An antibody Fv against archaeal ferrous iron transport protein A

A leucine in a loop, between a proline and a glycine, lay at the centre of this site on ferrous iron transport protein A. The structures and outcomes that follow were all computed, and none was checked by experiment.

Target sequence: MNSRYERLSNAPENLELKIVRINSRNPIVRRKLMDLGLLPGTKVKIVRRAPLGDPIEISVKGYQLSLRICEAEHVIVAENGKVKQHDSTSFPKRR

Starting design: VH: QVQLVESGGGVVQPGRSLRLSCAASGFTVSSYNMHWVRQTPDRGLEWVAIIQSGSGKTFYADSVKGRFTISRDNYKNTLYLQMNSLRAEDTAVYFCARSNPSPRYGLAFDYWGQGTLVTVSS VL: DIQMTQSPSTLSASVGDRVTITCRASQSVSDLLAWYQQKPGKAPKLLIYKASSLYTGVPSRFSGSGSGTEFTLTISGLQPDDFVTYYCLQTTGEATFGQGTKVEIK

This is the structural model for those sequences.
């Protein structure tokens, strides 16, 4: 069913996503993902999946990298452009 | 009550074609990764092809690329393998299998059919 | 392409024995390793997934361990039904099976 948030490992290909948070209790995993540039607010897109679904190739910050599903499952994402802005300078667009 | 039943195996001459079917019940084929795997006594188990859940993207082992086509019919809940330009080395028992696309299950093949024999000989 | 090598190819043992089967990958497969049992004339049956997780309904005498490139299946206290063939499967990228290990009664 539709969810506001999803694990990157389960997201559709070719959909522009935004990273919401890294959801892991393992500091080594958190540090590795952060070192790869997978930070909250970063745009990401799955470009392709390997045949069985692991690894995935993602586009982030203008480059592509390969990510294992065991890593990607800790990256929480939302569809980019579906989140309404609430500050006084960001009005809903009429279209 | 997950069940997979293959059919369509038989004896064919080299260069000919054969189409295998795998009727699925107890789950929706488009919700799982679906595979063909073949087995011979001397080469063991060999993964042949996958059609991915949802997207329906297909991938093939190098040994069959360009000759075999995996497909599914979501109305009939059935997986297919179209085998063209058959060679003697394609002789095997062919299984269909599924894997859950969730990484929690390690992408393992949890359910298999009983297999159908394809013999390619003159 | 990832090569999987099982050892031994054949193993002779007695009922009640503890046996270990090894699977080595040519490059890391992380924990994406499964173990299967296959009886003659039947399809493979899943025993262990994700290197060490016991599949539903599989007896606890079966256990798996390892990660990366080296994995083991251990059968503690062999039963008559266990004298069959075992395969490992890696699921990183494309799927690749080991060549199998036949467990025979001594």
């Amino acid at each position: 069913m539709n969810s506001r948030y999803e694990r990157l490992s389960n997201a559709p290909e070719n959909l522009e996503l935004k990273i919401v948070r890294i959801n892991s209790r393992n500091p080594i995993v958190r540090r590795k993902l952060m070192d790869l540039g997978l930070l909250p607010g970063t745009k990401v897109k799955i470009v392709r999946r390997a045949p069985l679904g692991d690894p995935i190739e993602i586009s982030v910050k203008g480059y592509q990298l390969s990510l294992r599903i065991c890593e990607a499952e800790h990256v929480i994402v939302a569809e980019n452009g579906k989140v309404k802005q609430h500050d006084s300078t960001s009005f809903p667009k009429r279209r | 009550q997950v069940q997979l039943v293959e059919s369509g195996g038989g004896v064919v001459q080299p260069g000919r074609s054969l189409r295998l079917s795998c009727a699925a019940s107890g789950f929706t084929v488009s919700s799982y990764n679906m595979h063909w795997v073949r087995q011979t006594p001397d080469r063991g188990l060999e993964w042949v092809a996958i059609i991915q859940s949802g997207s329906g993207k297909t991938f093939y082992a190098d040994s069959v690329k360009g000759r075999f086509t995996i497909s599914r019919d979501n109305y009939k809940n059935t997986l297919y393998l179209q085998m063209n330009s058959l060679r003697a080395e394609d002789t095997a028992v062919y299984f269909c299998a599924r894997s859950n696309p969730s990484p929690r299950y390690g992408l393992a093949f949890d359910y298999w059919g009983q297999g159908t024999l394809v013999t390619v000989s003159s | 392409d990832i090569q999987m090598t099982q050892s031994p190819s054949t193993l002779s043992a007695s009922v009640g024995d503890r046996v270990t089967i090894t699977c080595r990958a040519s490059q890391s497969v992380s924990d994406l390793l499964a173990w299967y049992q296959q009886k003659p004339g039947k399809a493979p049956k899943l025993l262990i997934y994700k290197a060490s997780s016991l599949y539903t309904g599989v007896p606890s005498r079966f256990s798996g361990s390892g990660s990366g490139t080296e994995f083991t299946l251990t059968i503690s206290g062999l039963q008559p039904d266990d004298f069959v063939t075992y395969y490992c499967l890696q699921t990183t990228g494309e799927a690749t099976f080991g060549q199998g290990t036949k467990v025979e009664i001594k």

Residues are numbered sequentially along each chain, not by an antibody scheme. The leucine was target Leu52, in a loop running from Ala50 to Pro55. Heavy His35, Ile50 and Leu107 and light Ala95 packed against it, while light Gly93 made backbone hydrogen bonds with the loop. Target Glu13, Arg68 and Ile69 lay around this core. Each design was compared with the reference, the best design so far, which was initially the starting Fv.

The first design combined heavy Lys57Ser + heavy Phe59Ser + light Ser30Thr. Lys57 had formed a salt bridge with target Glu13, Phe59 had rested on target Pro51, and Ser30 had grazed target Arg68. With these mutations, the predicted verdict for binding was impairment. The variant could not be placed reliably on the target, perhaps because serines supplied neither the charge nor the broad ring they replaced.

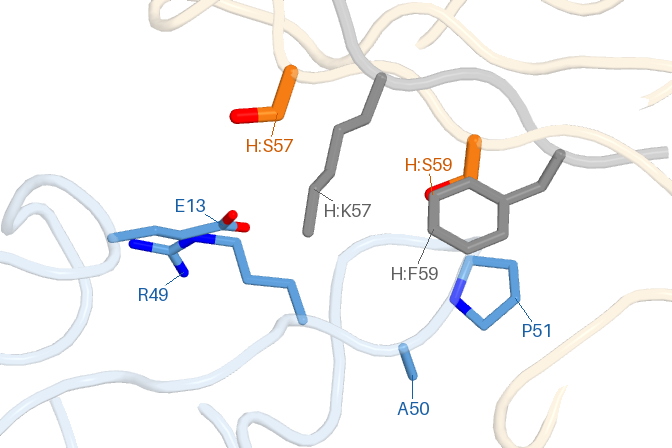
Heavy Phe59Ser + Lys57Ser near target Glu13 and Pro51, with old side chains gray, new ones orange and target residues blue. Each close-up shows one of several predicted models, with close polar atoms joined by dashes; some don't hold up in repeat predictions, and the text doesn't count them.

Light Thr91Val + Glu94Tyr altered CDR-L3, where Thr91 had brushed target Leu52 and Asp54 and Glu94 had lain against target Pro51. The pair was likely beneficial for binding and became the reference. Val91 just reached Leu52, Tyr94 packed on Pro51, and light Thr92 gained a hydrogen bond to Asp54. Both new side chains plausibly suited the nonpolar proline and leucine better, though neither was tried alone.

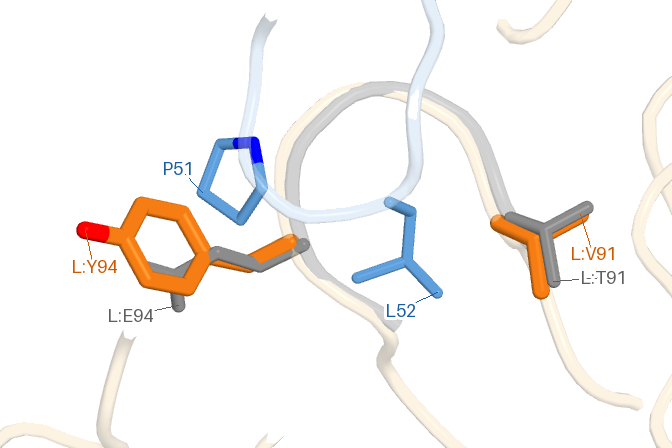
Light Glu94Tyr + Thr91Val beside target Pro51 and Leu52.

Heavy Phe59Met + light Val91Thr replaced the ring on target Pro51 and restored the threonine near target Leu52. This variant was predicted to be a much weaker binder than the reference. It had no dependable pose. A flexible methionine may have covered the proline poorly, but the reversion could also have contributed.

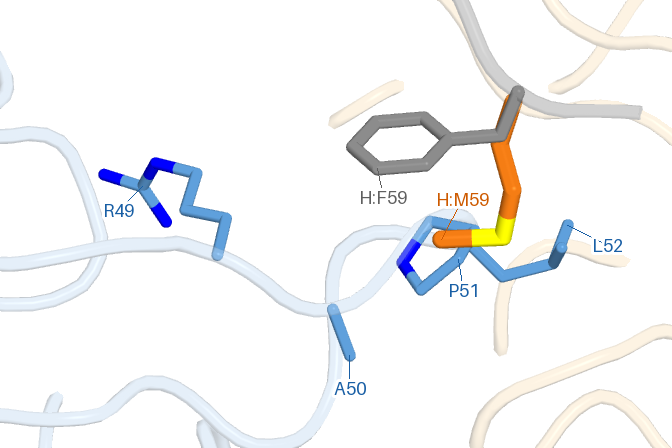
Heavy Phe59Met near target Pro51 and Leu52, with the variant laid onto the earlier design's pose.

In light Ser30Asp + Thr92Phe, the old serine had only skimmed target Arg68, and the threonine had hydrogen-bonded to target Asp54. Predicted binding afterwards was stronger, and both mutations were carried forward. Asp30 formed a salt bridge with Arg68, as did the neighbouring light Asp31, while Phe92 packed on target Pro55 and Arg68. Heavy Leu107 left target Ile69 and lay against target Leu52 and Asp54. Surrounding the arginine with carboxylates and a ring probably outweighed the lost hydrogen bonding.

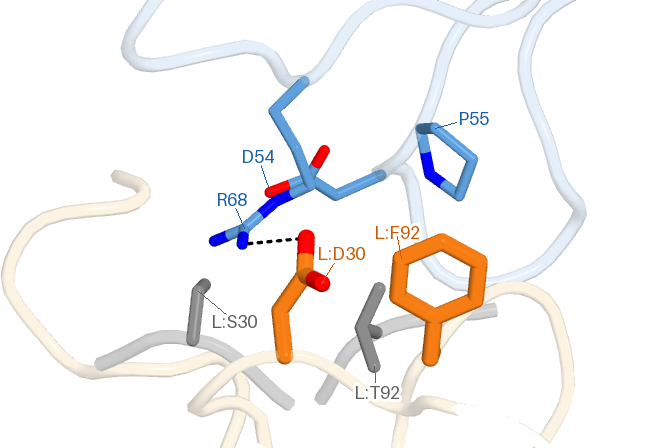
Light Thr92Phe + Ser30Asp with target Asp54, Pro55 and Arg68.

Heavy Phe59Leu + light Asp30Glu changed the contact with target Pro51 and a salt bridge partner of target Arg68. The computed verdict was severe impairment. No trustworthy placement emerged, although both mutations were conservative. Shape and reach may have mattered as well as greasiness and charge, since leucine is not flat and glutamate is longer than aspartate.

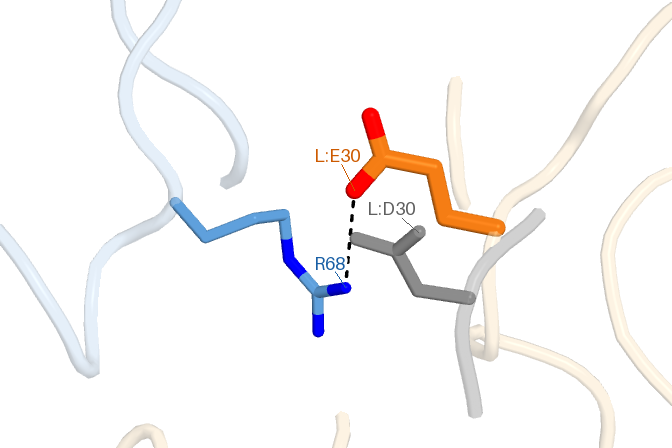
Light Asp30Glu beside target Arg68.

Light Asp30Ile + Phe92Glu replaced two neighbours of target Arg68, the acid paired with it and the ring that also covered target Pro55. Relative to the reference, this was likely very detrimental to binding. The model found no convincing pose. Isoleucine could not form a salt bridge, and the new glutamate may have been repelled by target Asp54.

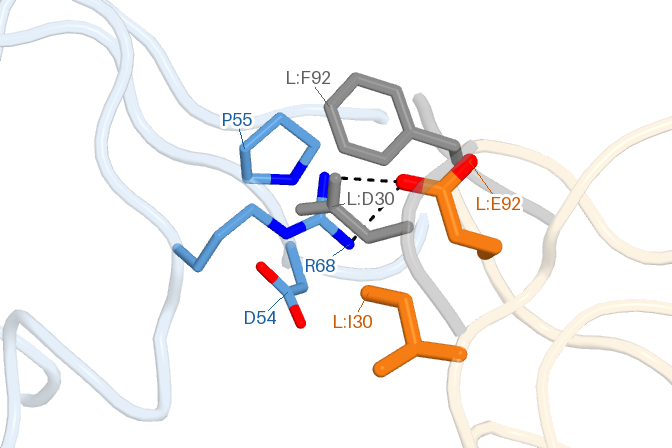
Light Phe92Glu + Asp30Ile near target Asp54, Pro55 and Arg68.

The next design was heavy Ile50Thr + Pro103Phe. Ile50 had packed on target Pro51 and Leu52, and Pro103 on target Ile69. The variant was modelled as a weaker binder. Phe103 spread across the target helix at Ile69, Cys70 and Glu73, but Thr50 scarcely reached the loop. Looser central packing may have cost more than the edge gained, or CDR-H3 may have missed its rigid proline.

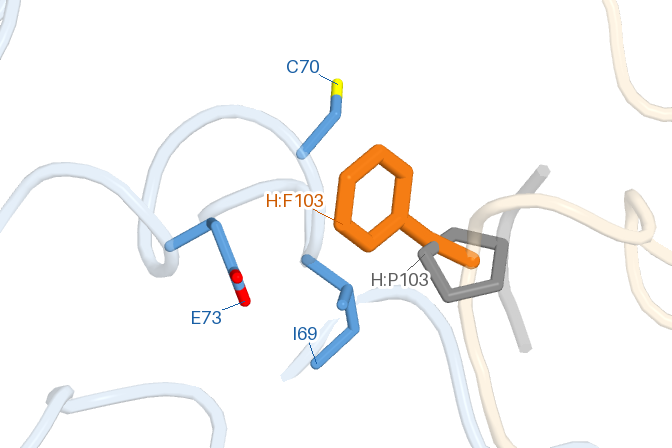
Heavy Pro103Phe with target Ile69, Cys70 and Glu73.

Heavy Phe59Met + light Leu32Lys exchanged the ring on target Pro51 and a leucine that lay against target Asp54 and Arg68. Binding was expected to be far weaker. The pose became uncertain, as in the earlier design containing Met59. Lysine might have paired with Asp54, but it also brought positive charge close to Arg68.

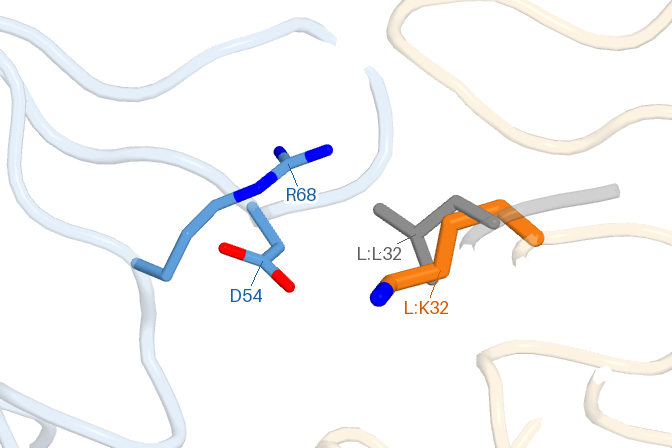
Light Leu32Lys near target Asp54 and Arg68.

Heavy Phe109Gly + light Tyr94His replaced aromatic residues that packed on target Leu52 and Pro51, respectively. The prediction for binding was impairment. Gly109 made no lasting contact, His94 only grazed Leu52, and light Ala95 lost its contact with that leucine. The nonpolar enclosure around the target loop had probably opened up.

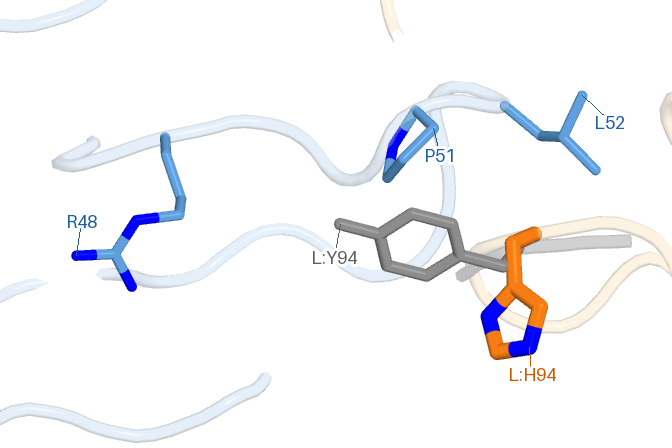
Light Tyr94His with target Arg48, Pro51 and Leu52.

In heavy Asn33Phe + Gly54Asn + Gly56Asp, the old asparagine had just touched target Leu52, and neither glycine had made steady contact. The set was likely neutral for binding and was not kept. Phe33 packed on target Leu52 and Gly53, while the other two positions stayed out of contact. The contacts did not explain why the added packing brought no gain.

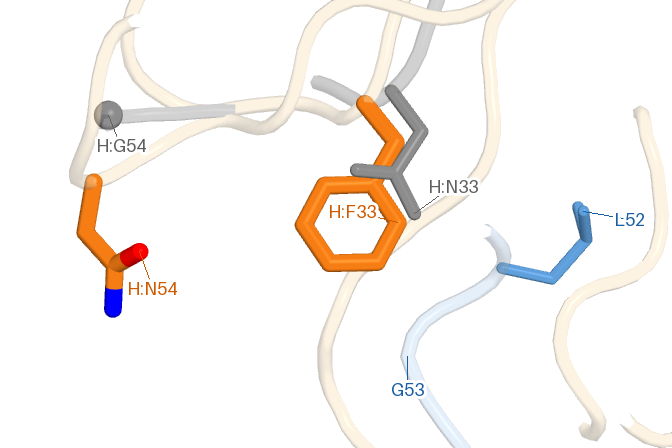
Heavy Asn33Phe + Gly54Asn near target Leu52 and Gly53.

Heavy Phe59Thr + light Phe92Leu removed one ring from target Pro51 and another from target Pro55 and Arg68. Set against the reference, the variant was a weaker binder in the prediction. Both replacements kept those partners, although heavy Leu107 lost touch with target Asp54. Smaller side chains presumably covered the same surfaces less fully.

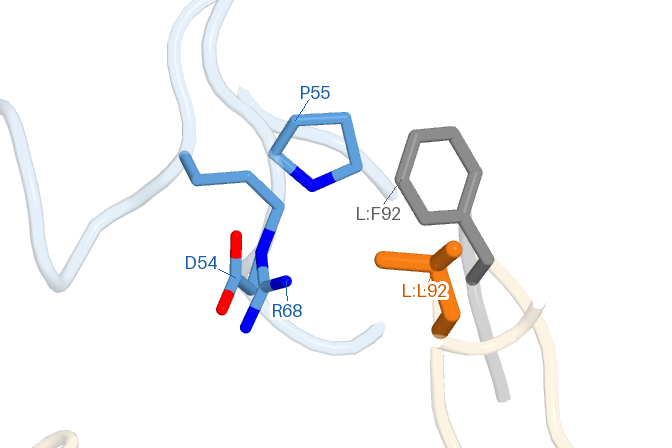
Light Phe92Leu with target Asp54, Pro55 and Arg68.

Light Phe92Tyr + Tyr94Arg changed the ring on target Pro55 and Arg68 and the ring on target Pro51. Computed binding was about the same, so the reference stood. Tyr92 retained only Pro55, and Arg94 packed on Pro51. Heavy His35 gained contact with target Leu52 and heavy Pro103 with target Asp54, while heavy Phe109 left Leu52 and some hydrogen bonding to the loop backbone disappeared. These gains and losses may have cancelled.

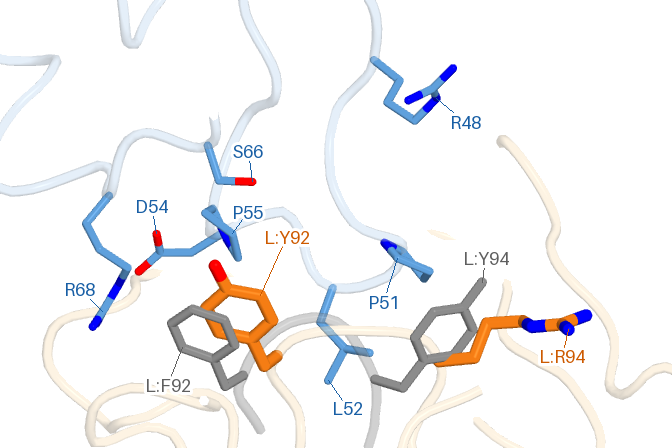
Light Phe92Tyr + Tyr94Arg near target Pro51, Pro55 and Arg68.

Heavy Phe59Trp + light Leu32His altered the residues lying on target Pro51 and on target Asp54 and Arg68. The modelled verdict was a large impairment. Trp59 still met Pro51, and His32 hydrogen-bonded to Asp54 but no longer packed on Arg68. Light Asp31 lost its salt bridge to Arg68, and heavy Phe109 and light Ala95 came away from target Leu52. The bulkier rings may have shifted the whole fit.

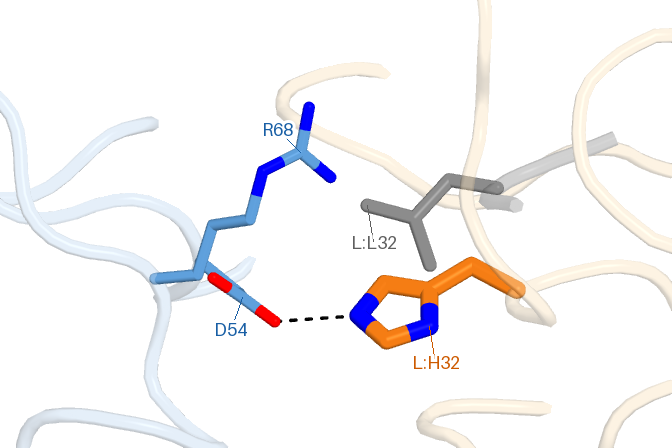
Light Leu32His beside target Asp54 and Arg68.

In heavy Gln52Tyr + light Asp30Gln, the old glutamine had hydrogen-bonded to the backbone of target Ala50 and Pro51, and the aspartate had paired with target Arg68. The combination was likely detrimental to binding. Tyr52 kept those bonds, added one to target Gly53 and packed on Pro51, which heavy Ile50 no longer did. Gln30 hydrogen-bonded to Arg68, probably a poor substitute for a salt bridge.

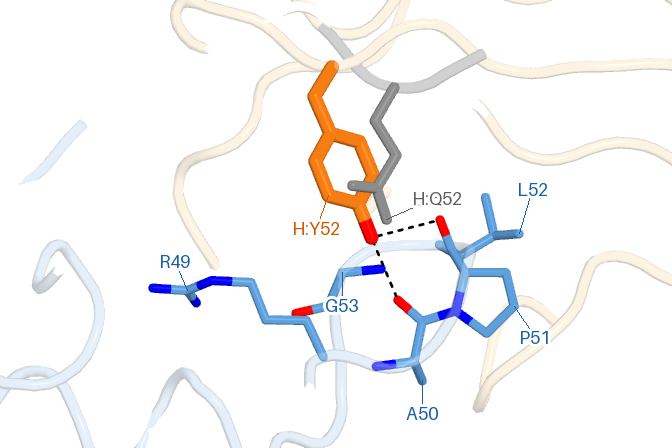
Heavy Gln52Tyr along the target from Arg49 to Gly53.

Heavy Phe59Gln + light Phe92Thr put polar residues in place of the rings on target Pro51 and on target Pro55 and Arg68. The variant was predicted to bind far more weakly. Gln59 still touched Pro51, and Thr92 hydrogen-bonded to target Asp54 again. However, heavy Gln52 lost its bond to target Ala50, heavy Leu107 left target Leu52, and light Leu32 left Arg68. Polar contact apparently could not replace aromatic packing.

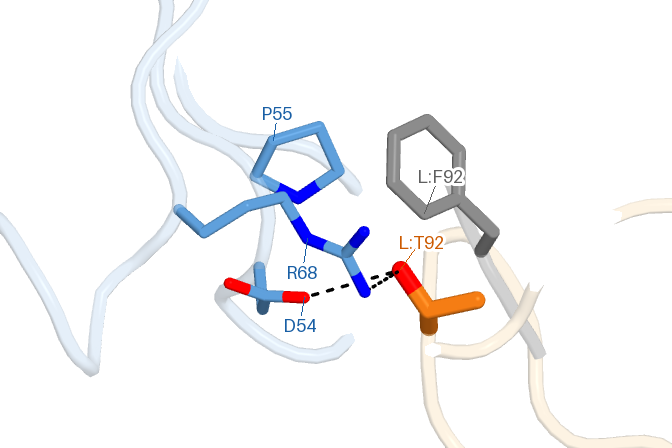
Light Phe92Thr with target Asp54, Pro55 and Arg68.

Heavy Asn33Phe + Ser53Lys + Leu107Gly changed an asparagine at the fringe of target Leu52, a serine without steady contact, and a leucine packed on target Leu52 and Asp54. Predicted binding was stronger, and this design became the reference. Phe33 covered target Leu52 and Gly53, while Lys53 and Gly107 made no steady contact. Heavy Pro101 now met Gly53, and heavy Pro103 reached target Glu73. Since Phe33 had earlier appeared in a neutral design, it may have needed room or flexibility from Gly107, but no mutation was isolated.

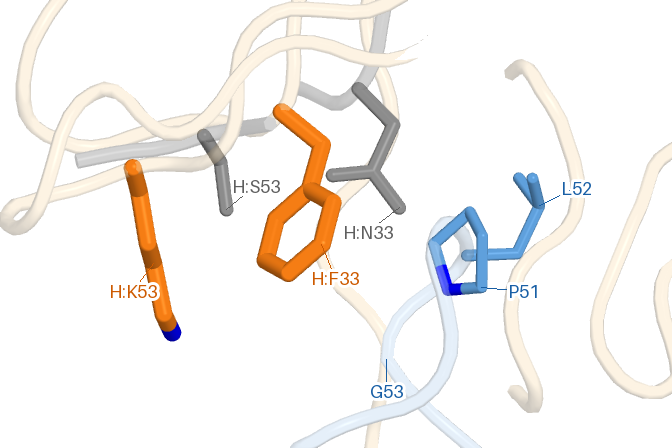
Heavy Asn33Phe + Ser53Lys near target Pro51, Leu52 and Gly53.

Heavy Phe109His + light Asp30Asn replaced a ring against target Leu52 and an acid paired with target Arg68. The computed verdict for binding was impairment. His109 hardly reached Leu52, and Asn30 stayed against Arg68 without a salt bridge. Similar shapes seemingly did not make up for lost hydrophobicity and charge.

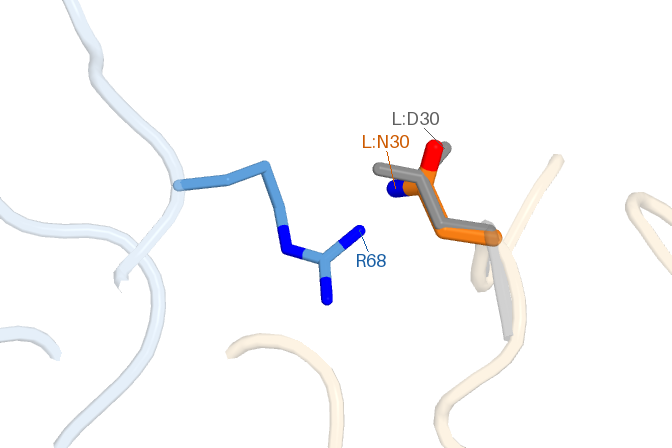
Light Asp30Asn beside target Arg68.

The next design was heavy Gln52Glu + light Asp31Gly + light Leu32Trp. Gln52 had bonded to the backbone of target Ala50 and Pro51, Asp31 had paired with target Arg68, and Leu32 had packed on target Asp54 and Arg68. The set was likely highly detrimental to binding. No reliable pose remained. Glutamate cannot normally donate hydrogen bonds to backbone carbonyls, glycine removed a charge, and tryptophan may have crowded the site.

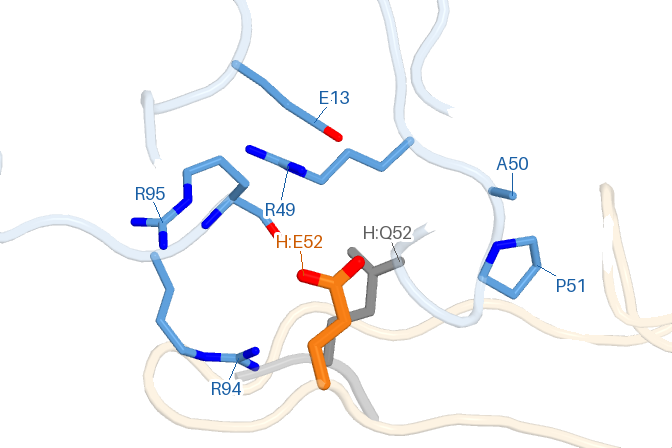
Heavy Gln52Glu near target Arg49, Ala50 and Pro51.

The best design overall carried heavy Asn33Phe + Ser53Lys + Leu107Gly and light Ser30Asp + Thr91Val + Thr92Phe + Glu94Tyr. Its predicted binding was far better than that of the start, with moderate confidence in the modelled interface.

Final design: VH: QVQLVESGGGVVQPGRSLRLSCAASGFTVSSYFMHWVRQTPDRGLEWVAIIQKGSGKTFYADSVKGRFTISRDNYKNTLYLQMNSLRAEDTAVYFCARSNPSPRYGGAFDYWGQGTLVTVSS VL: DIQMTQSPSTLSASVGDRVTITCRASQSVDDLLAWYQQKPGKAPKLLIYKASSLYTGVPSRFSGSGSGTEFTLTISGLQPDDFVTYYCLQVFGYATFGQGTKVEIK

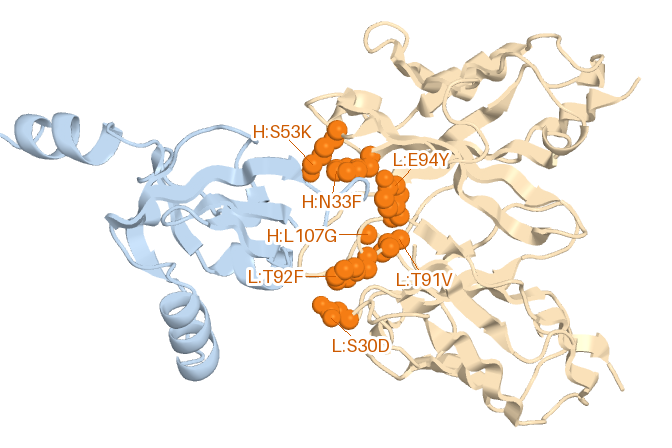
The whole final complex, with the target pale blue, the binder pale orange and side chains that differ from the start as orange spheres.

The predictions favored a nonpolar enclosure for target Pro51 and Leu52, built from heavy Phe33, Ile50, Phe59 and Phe109 and light Val91, Tyr94 and Ala95. Heavy Gln52 and light Gly93 held the loop by its backbone. At target Arg68 they favored short acids at light 30 and 31, leucine at light 32, and an aromatic ring at light 92 that also covered target Pro55. At the edges, heavy Lys57 paired with target Glu13 and heavy Pro103 lay on the target helix.

Every design that replaced heavy Phe59 or Phe109, or light Asp30 or Leu32, was predicted to bind worse, though each included other mutations. The predictions therefore argued against shrinking the side chains around the target's Pro51 and Leu52, crowding light 32, or removing negative charge beside target Arg68.